# Designing a minibinder against a Pseudomonas DUF1338 family protein

The target was a DUF1338 family protein from Pseudomonas, possibly a single domain of the full protein.

Target sequence: MNKQDTAFYSLLNEIAQGKSEIKDPAEVDTLERLISFNYAQALADVSHPQLIYSGAQMTPMGRAFLAECKAAEHPVR

Its binding site had two neighbouring parts. One was helical, with the charged Asp29, Glu32 and Arg33 followed by Ser36 and Phe37. The other was made of strands and loops, and included the nonpolar Ala44, Val46, Pro49 and Leu51. The binder was a helical minibinder of 80 residues.

Starting binder: SIEIELGLSIAFLRRIIVELLIEKKISRETIKPRLSELDFDSSVIEKFEDIILENLKKGTSIDEIIPKLREIVEEYFASQ

In silico complex, binder last:
């Protein structure tokens, strides 16, 4: 997987495990890309100088992407 | 690929809008420099400015603004 796919895979797994608040700048950058690729949804909290996203959830396309990444790592016979 | 460039362009546009909302600096003078960092023709940049200014002044949500910008980005890449 390339660097972007690796970052997408990592953050989508965290979201699947219940992570819903994203405020680390690197994770915020990844999340915004996930949203623009329609792999995730979240709400931008613009009430503070620090950008925070809340309510992060995978979309059906994000789940499909995650499944494709897992299949590539562990091919089914 | 065009799909990757489209996704990255939209992510950058989303970030610009979010930053403008946080800083409370919503004017053509603050928007244009940030948008000009994108590698688009000036006519496309003006469309982005018009859409962002009009919708942010009306209080339109980011999630309703982005599809309008996406249509323009898609059209631009289709013409390349």

All structures and outcomes here were computed, with predicted complexes assessed at their interface, and none was measured. Each variant was built on the best design so far, the incumbent, and compared with it.

## Helix 1 across the site

The first variant was L8I/R15S/L21K/I22V, and predicted binding to the target dropped sharply. In helix 1 of the starting binder, Leu8 lay against the target's Arg33, and Arg15 formed salt bridges with Asp29 and Glu32. Further along, the binder's Leu21 and Ile22 met the target's Val46, with Ile22 also reaching Pro49 and Leu51. The variant could not be placed reliably. It had removed a charge pairing and put lysine beside a nonpolar patch, but no single change could be blamed.

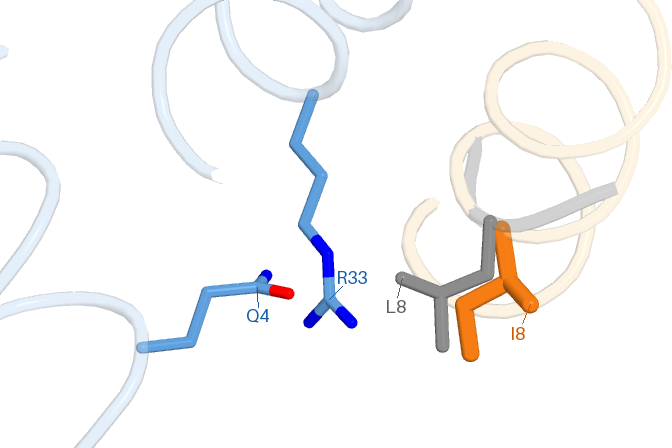
L8I overlaid on the earlier pose near target Gln4 and Arg33, with the old side chain gray, the new one orange and target residues blue. Each close-up shows one of several predicted models, with close polar atoms joined by dashes; the text goes by what most predictions agree on, which may be fewer bonds.

With R15A alone, the modelled complex seemed much more loosely bound, and its arrangement became uncertain. Alanine has neither the reach nor the charge to pair with the target's Asp29 and Glu32, which suggested that those salt bridges helped anchor the helix.

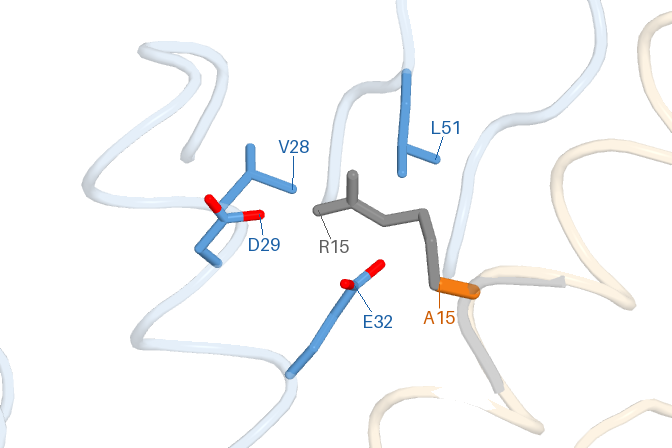
R15A overlaid on the earlier pose near target Asp29 and Glu32.

## Helix 4 beside the site

The model suggested that R70D left affinity far lower than before. The binder's Arg70, in helix 4, had donated a hydrogen bond to the backbone of target Ser36, and no dependable pose emerged without it. Aspartate is short and normally cannot donate such a bond, a likely reason for the loss.

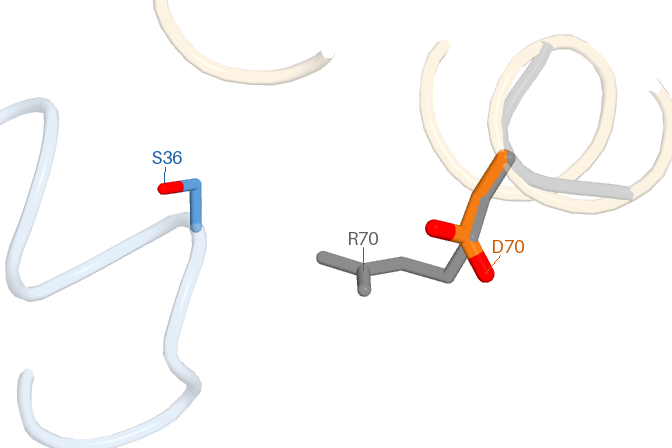
R70D overlaid on the earlier pose near target Ser36.

In predicted binding, the D63N variant was improved, and it became the incumbent. Asp63 in helix 4 had made no consistent contact, whereas Asn63 grazed the target's Ala42 and Leu43. A neutral amide of the same size may be easier to bring against a protein surface than a carboxylate, though such light contact explained little on its own.

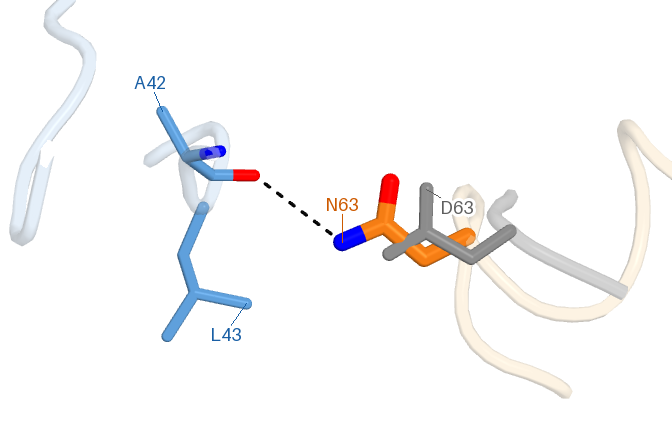
D63N beside target Ala42 and Leu43.

## Positions along both helices

R14W/R15K/V18N/R70F was predicted to render the binder far less potent than the incumbent. The binder's Arg14 had rested on the target's Glu32, and Val18 on Leu51. The variant, whose placement was unresolved, replaced the arginines at 14 and 70 with aromatic rings and made position 18 polar. Lysine preserved the charge at 15, but its own effect could not be separated.

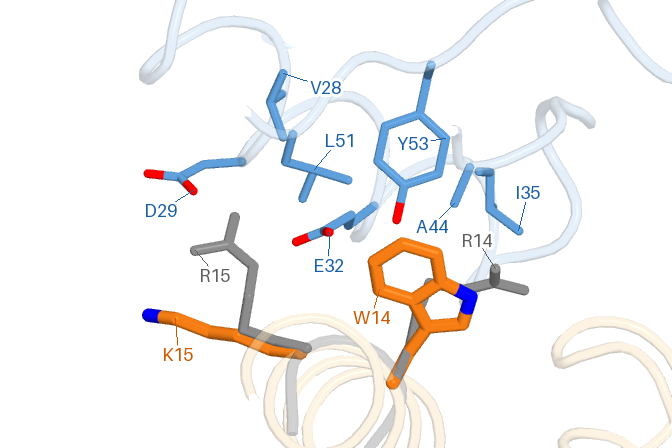
R15K and R14W overlaid on the earlier pose near target Asp29, Glu32, Ile35 and Tyr53.

Next came E74Q, and computed affinity worsened greatly. Neither glutamate nor glutamine at this helix 4 position touched the target consistently, so the contacts offered no explanation. Neutralizing an acid, favorable at binder position 63, was evidently no general rule.

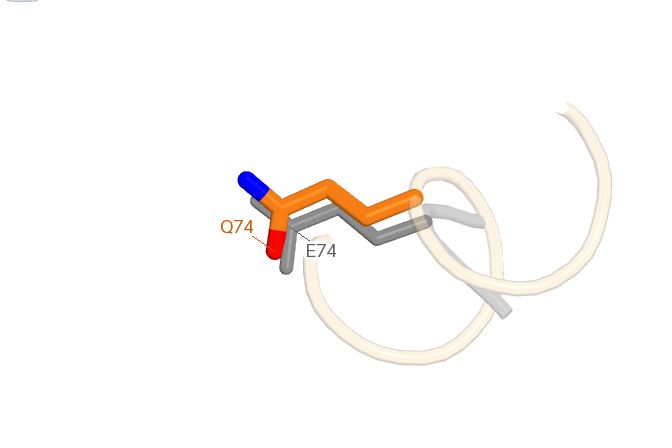
E74Q, with no target residue close enough to be drawn.

When R15M was tried, binding fell steeply, per the model, and no clear pose remained. Methionine retains much of arginine's length but cannot form salt bridges with the target's Asp29 and Glu32. Taken with the alanine result, this implied that the charged tip mattered more than simply filling the space.

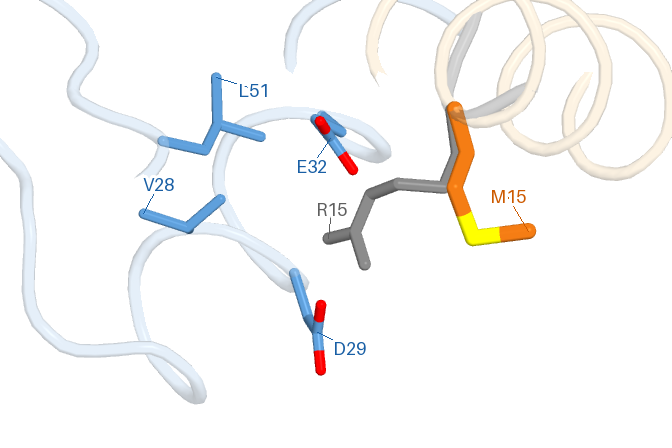
R15M overlaid on the earlier pose near target Asp29 and Glu32.

With L8S, the predicted complex seemed far more loosely bound, and the binder's position was in doubt. Leu8 had leaned on the target's Arg33, whose side chain has a hydrocarbon stretch that can serve as a packing surface. Small, polar serine was probably unable to cover it.

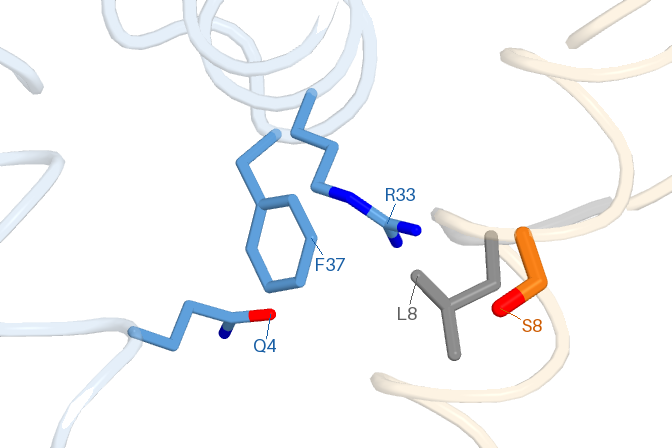
L8S near target Gln4, Arg33 and Phe37.

The model put affinity much lower after V18W. The binder's Val18 had fitted against the target's Leu51, while the tryptophan variant found no reliable placement. Both side chains are hydrophobic, so size was the likelier problem: an indole ring could hold the helix away from the site.

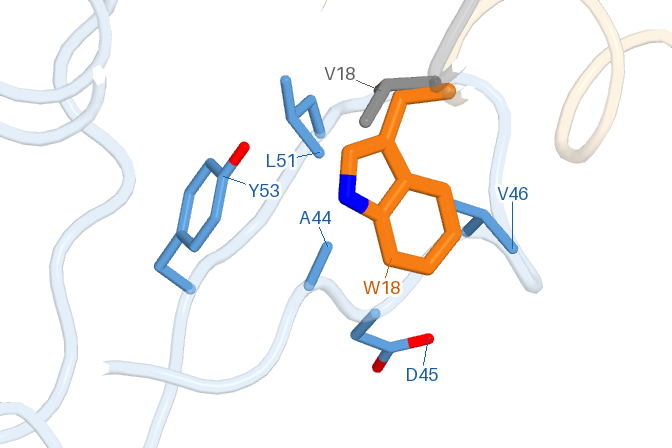
V18W overlaid on the earlier pose near target Val46, Leu51 and Tyr53.

The N63V variant was severely impaired in computed binding, with no trustworthy pose. It removed the binder amide that had brushed the target's Ala42 and Leu43. Because asparagine outperformed both aspartate and valine, this position appeared to prefer a neutral polar group. Valine's branching near the backbone may also have suited the helix poorly.

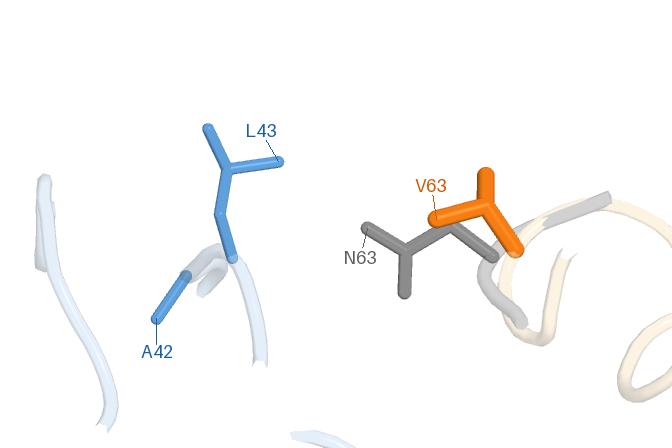
N63V beside target Ala42 and Leu43.

R15H/L21W/I22L/I62L was expected to make the binder much less potent, and its docking was uncertain. Histidine is shorter than Arg15 and mostly uncharged, making it a poor partner for the target's acids. The other changes reshaped the side chains facing target Val46 and replaced binder Ile62, which had skimmed Ala44. Their separate contributions were unknown.

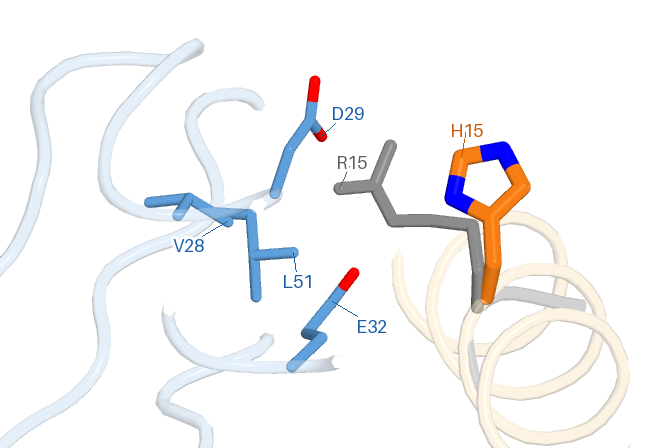
R15H overlaid on the earlier pose near target Asp29 and Glu32.

## Helix 1 from its amino end

G7I followed, and predicted affinity worsened markedly. The binder's Gly7 had sat close enough to target Ser36 for a backbone hydrogen bond, and the variant had no well-defined pose. Glycine lets a helix approach a surface very closely, and isoleucine's bulk probably prevented that.

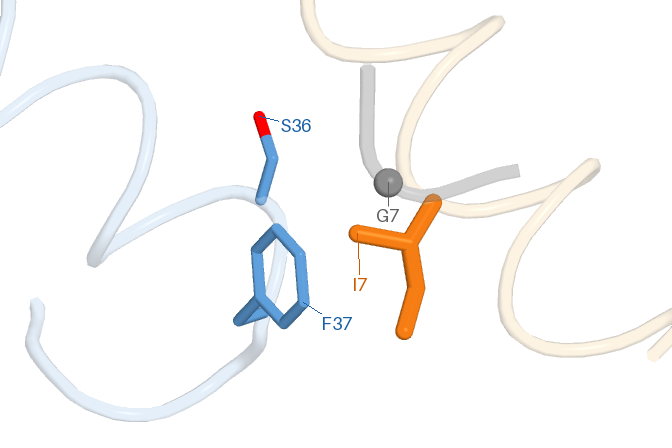
G7I beside target Ser36 and Phe37.

On trying I4N, modelled binding rose, and this variant became the incumbent, retaining D63N. The binder's Ile4 had only brushed the target's Phe37, whereas Asn4 hydrogen-bonded to the target's Gln4. Amides can both donate and accept hydrogen bonds, so the gain plausibly came from exchanging a marginal nonpolar contact for a matched polar one.

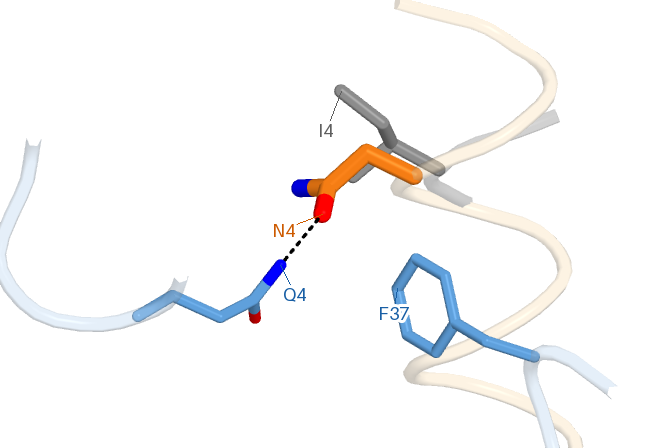
I4N near target Gln4 and Phe37.

With N4D/G7F/I10S/K24E, the computed complex seemed far looser and could not be positioned with confidence. The changes altered the binder's new partner for target Gln4, shrank Ile10 where it met Ser36, and reversed the charge of loop residue Lys24 at the edge of Val46. A ring at position 7, next to target Ser36 and Phe37, fitted the crowding suspected with isoleucine, but was not tested alone.

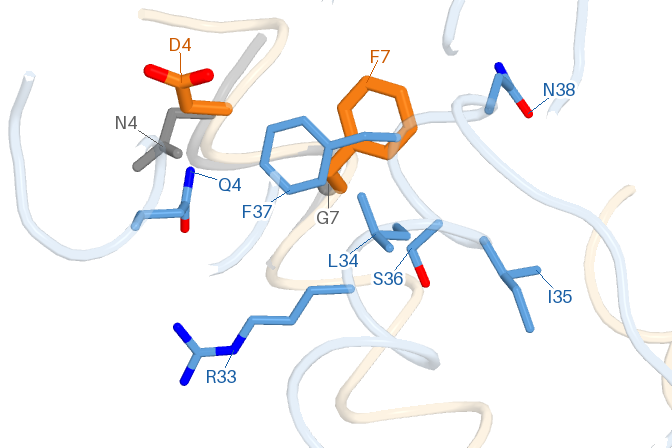
G7F and N4D overlaid on the earlier pose near target Gln4, Ser36 and Phe37.

The model suggested that E3A/R14K/R15W/L21Q left affinity far below the incumbent's, with no settled pose. The binder's Glu3 had only skimmed target Phe37, and lysine kept the charge facing Glu32 at position 14. Tryptophan at 15, however, could not form salt bridges, and glutamine at 21 offered a polar group to Val46. Either could have contributed.

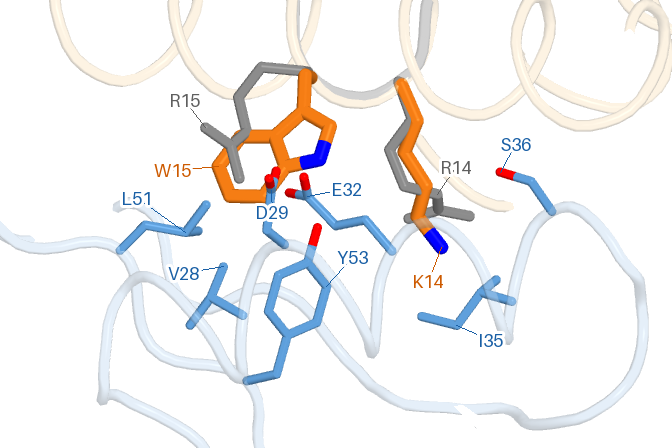
R15W and R14K overlaid on the earlier pose near target Asp29, Glu32 and Ile35.

Predicted binding of the N4Q/L8I/A11F/I22M variant was heavily impaired, and its placement was unclear. In the incumbent, Ala11 nestled against the target's Arg33 and made a backbone hydrogen bond to Ser36, so phenylalanine may have lacked room. The other changes kept their chemical class but altered the shapes meeting target Gln4, Arg33 and the Val46 patch, and could not be assumed harmless.

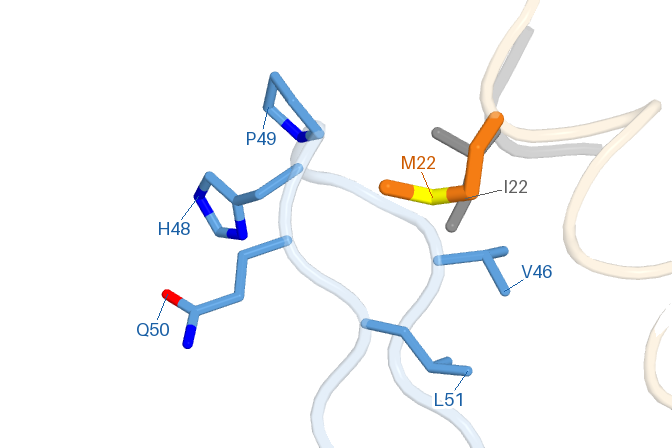
I22M overlaid on the earlier pose near target Val46, Pro49 and Leu51.

G7H/L8V/A11K/I22L was predicted to leave the binder far less potent, without a credible pose. It enlarged the small binder residues 7 and 11, put a positive charge near the target's Arg33, and reshaped the nonpolar contacts at 8 and 22. Crowding and repulsion were both plausible, though neither was isolated.

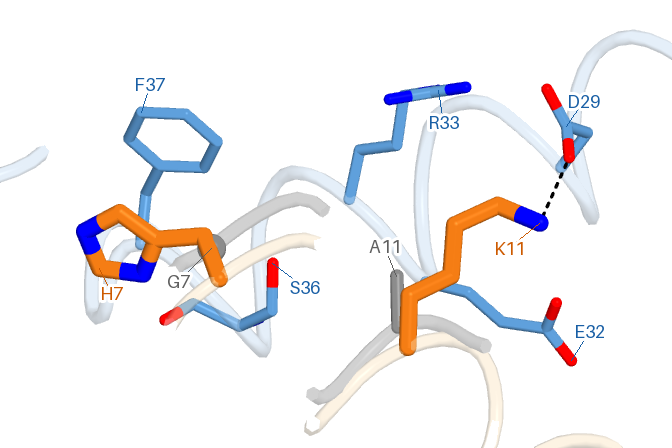
A11K and G7H near target Glu32, Arg33, Ser36 and Phe37.

## Around Ser36 and away from the interface

With L13I, computed affinity worsened substantially. Neither side chain at this helix 1 position made lasting contact with the target, and the binder's Asn63 even gained a hydrogen bond to the backbone of target Ala42. The contacts did not account for the loss, although a change in the binder's internal packing was possible.

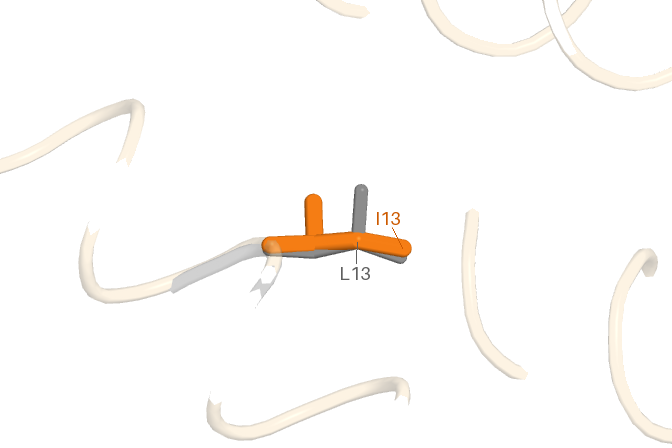
L13I, with no target residue close enough to be drawn.

When I10L/P33E/R34K/I45K was tried, binding rose greatly, per the model, and the variant became the incumbent. Leu10 touched the target's Ser36 more lightly than Ile10 had, while binder positions 33 and 34 in helix 2 and 45 in helix 3 had no regular target contact before or after. Elsewhere, the binder's Arg14 gained packing against target Ile35, and Arg70 gained a hydrogen bond to Asn38. The changes may have let the helices seat better, but the credit belonged to the set as a whole.

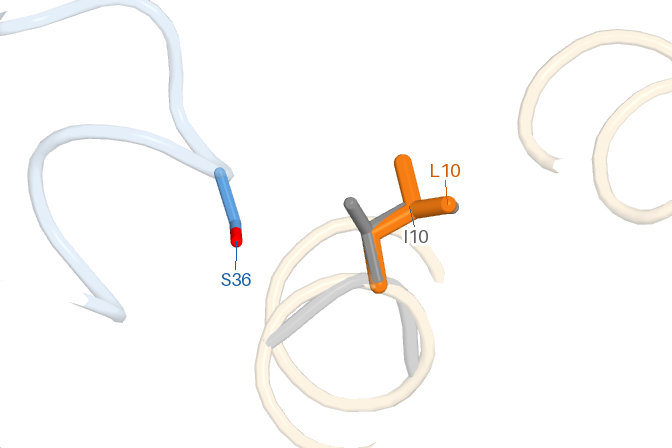
I10L beside target Ser36.

## What the target wants from a binder

That last variant was the best overall. It carried I4N/I10L/P33E/R34K/I45K/D63N, had a confidently modelled interface, and was predicted to bind far better than the starting design.

Final binder: SIENELGLSLAFLRRIIVELLIEKKISRETIKEKLSELDFDSSVKEKFEDIILENLKKGTSINEIIPKLREIVEEYFASQ

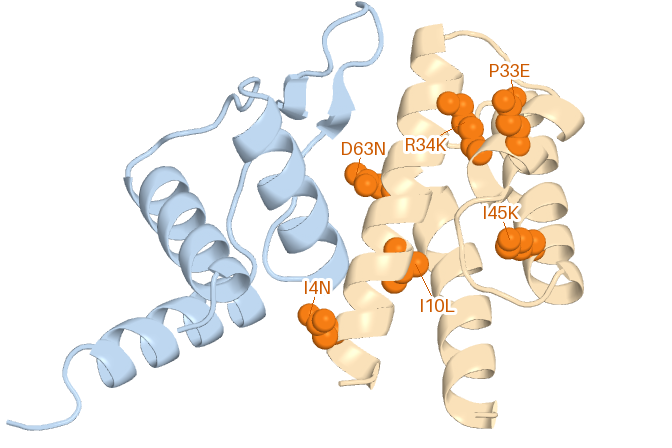
The whole final complex, with the target pale blue, the binder pale orange and side chains that differ from the start as orange spheres.

The predictions favored a helix that matched each part of the site in turn. Binder Asn4 supplied an amide for target Gln4, Leu8 covered Arg33 and Phe37, and small residues at 7 and 11 allowed a close approach to Ser36. Binder Arg14 lay against Glu32 and Ile35, while Arg15 kept its salt bridge to Glu32. Medium-sized aliphatic residues at 18, 21 and 22 covered the target's Val46, Pro49 and Leu51. From helix 4, the models favored Arg70 for hydrogen bonds to the target's Ser36 backbone and Asn38, and a neutral amide at 63.

Single changes argued against bulk at binder positions 7 and 18, a small polar residue at 8, an uncharged residue at 15, valine at 63 and an acid at 70. The preferences at 11, 14, 21 and 22 were less certain, resting on contacts and combined changes. Finally, the predictions favored keeping Leu13 and Glu74, so lack of contact with the target did not make a position safe to change.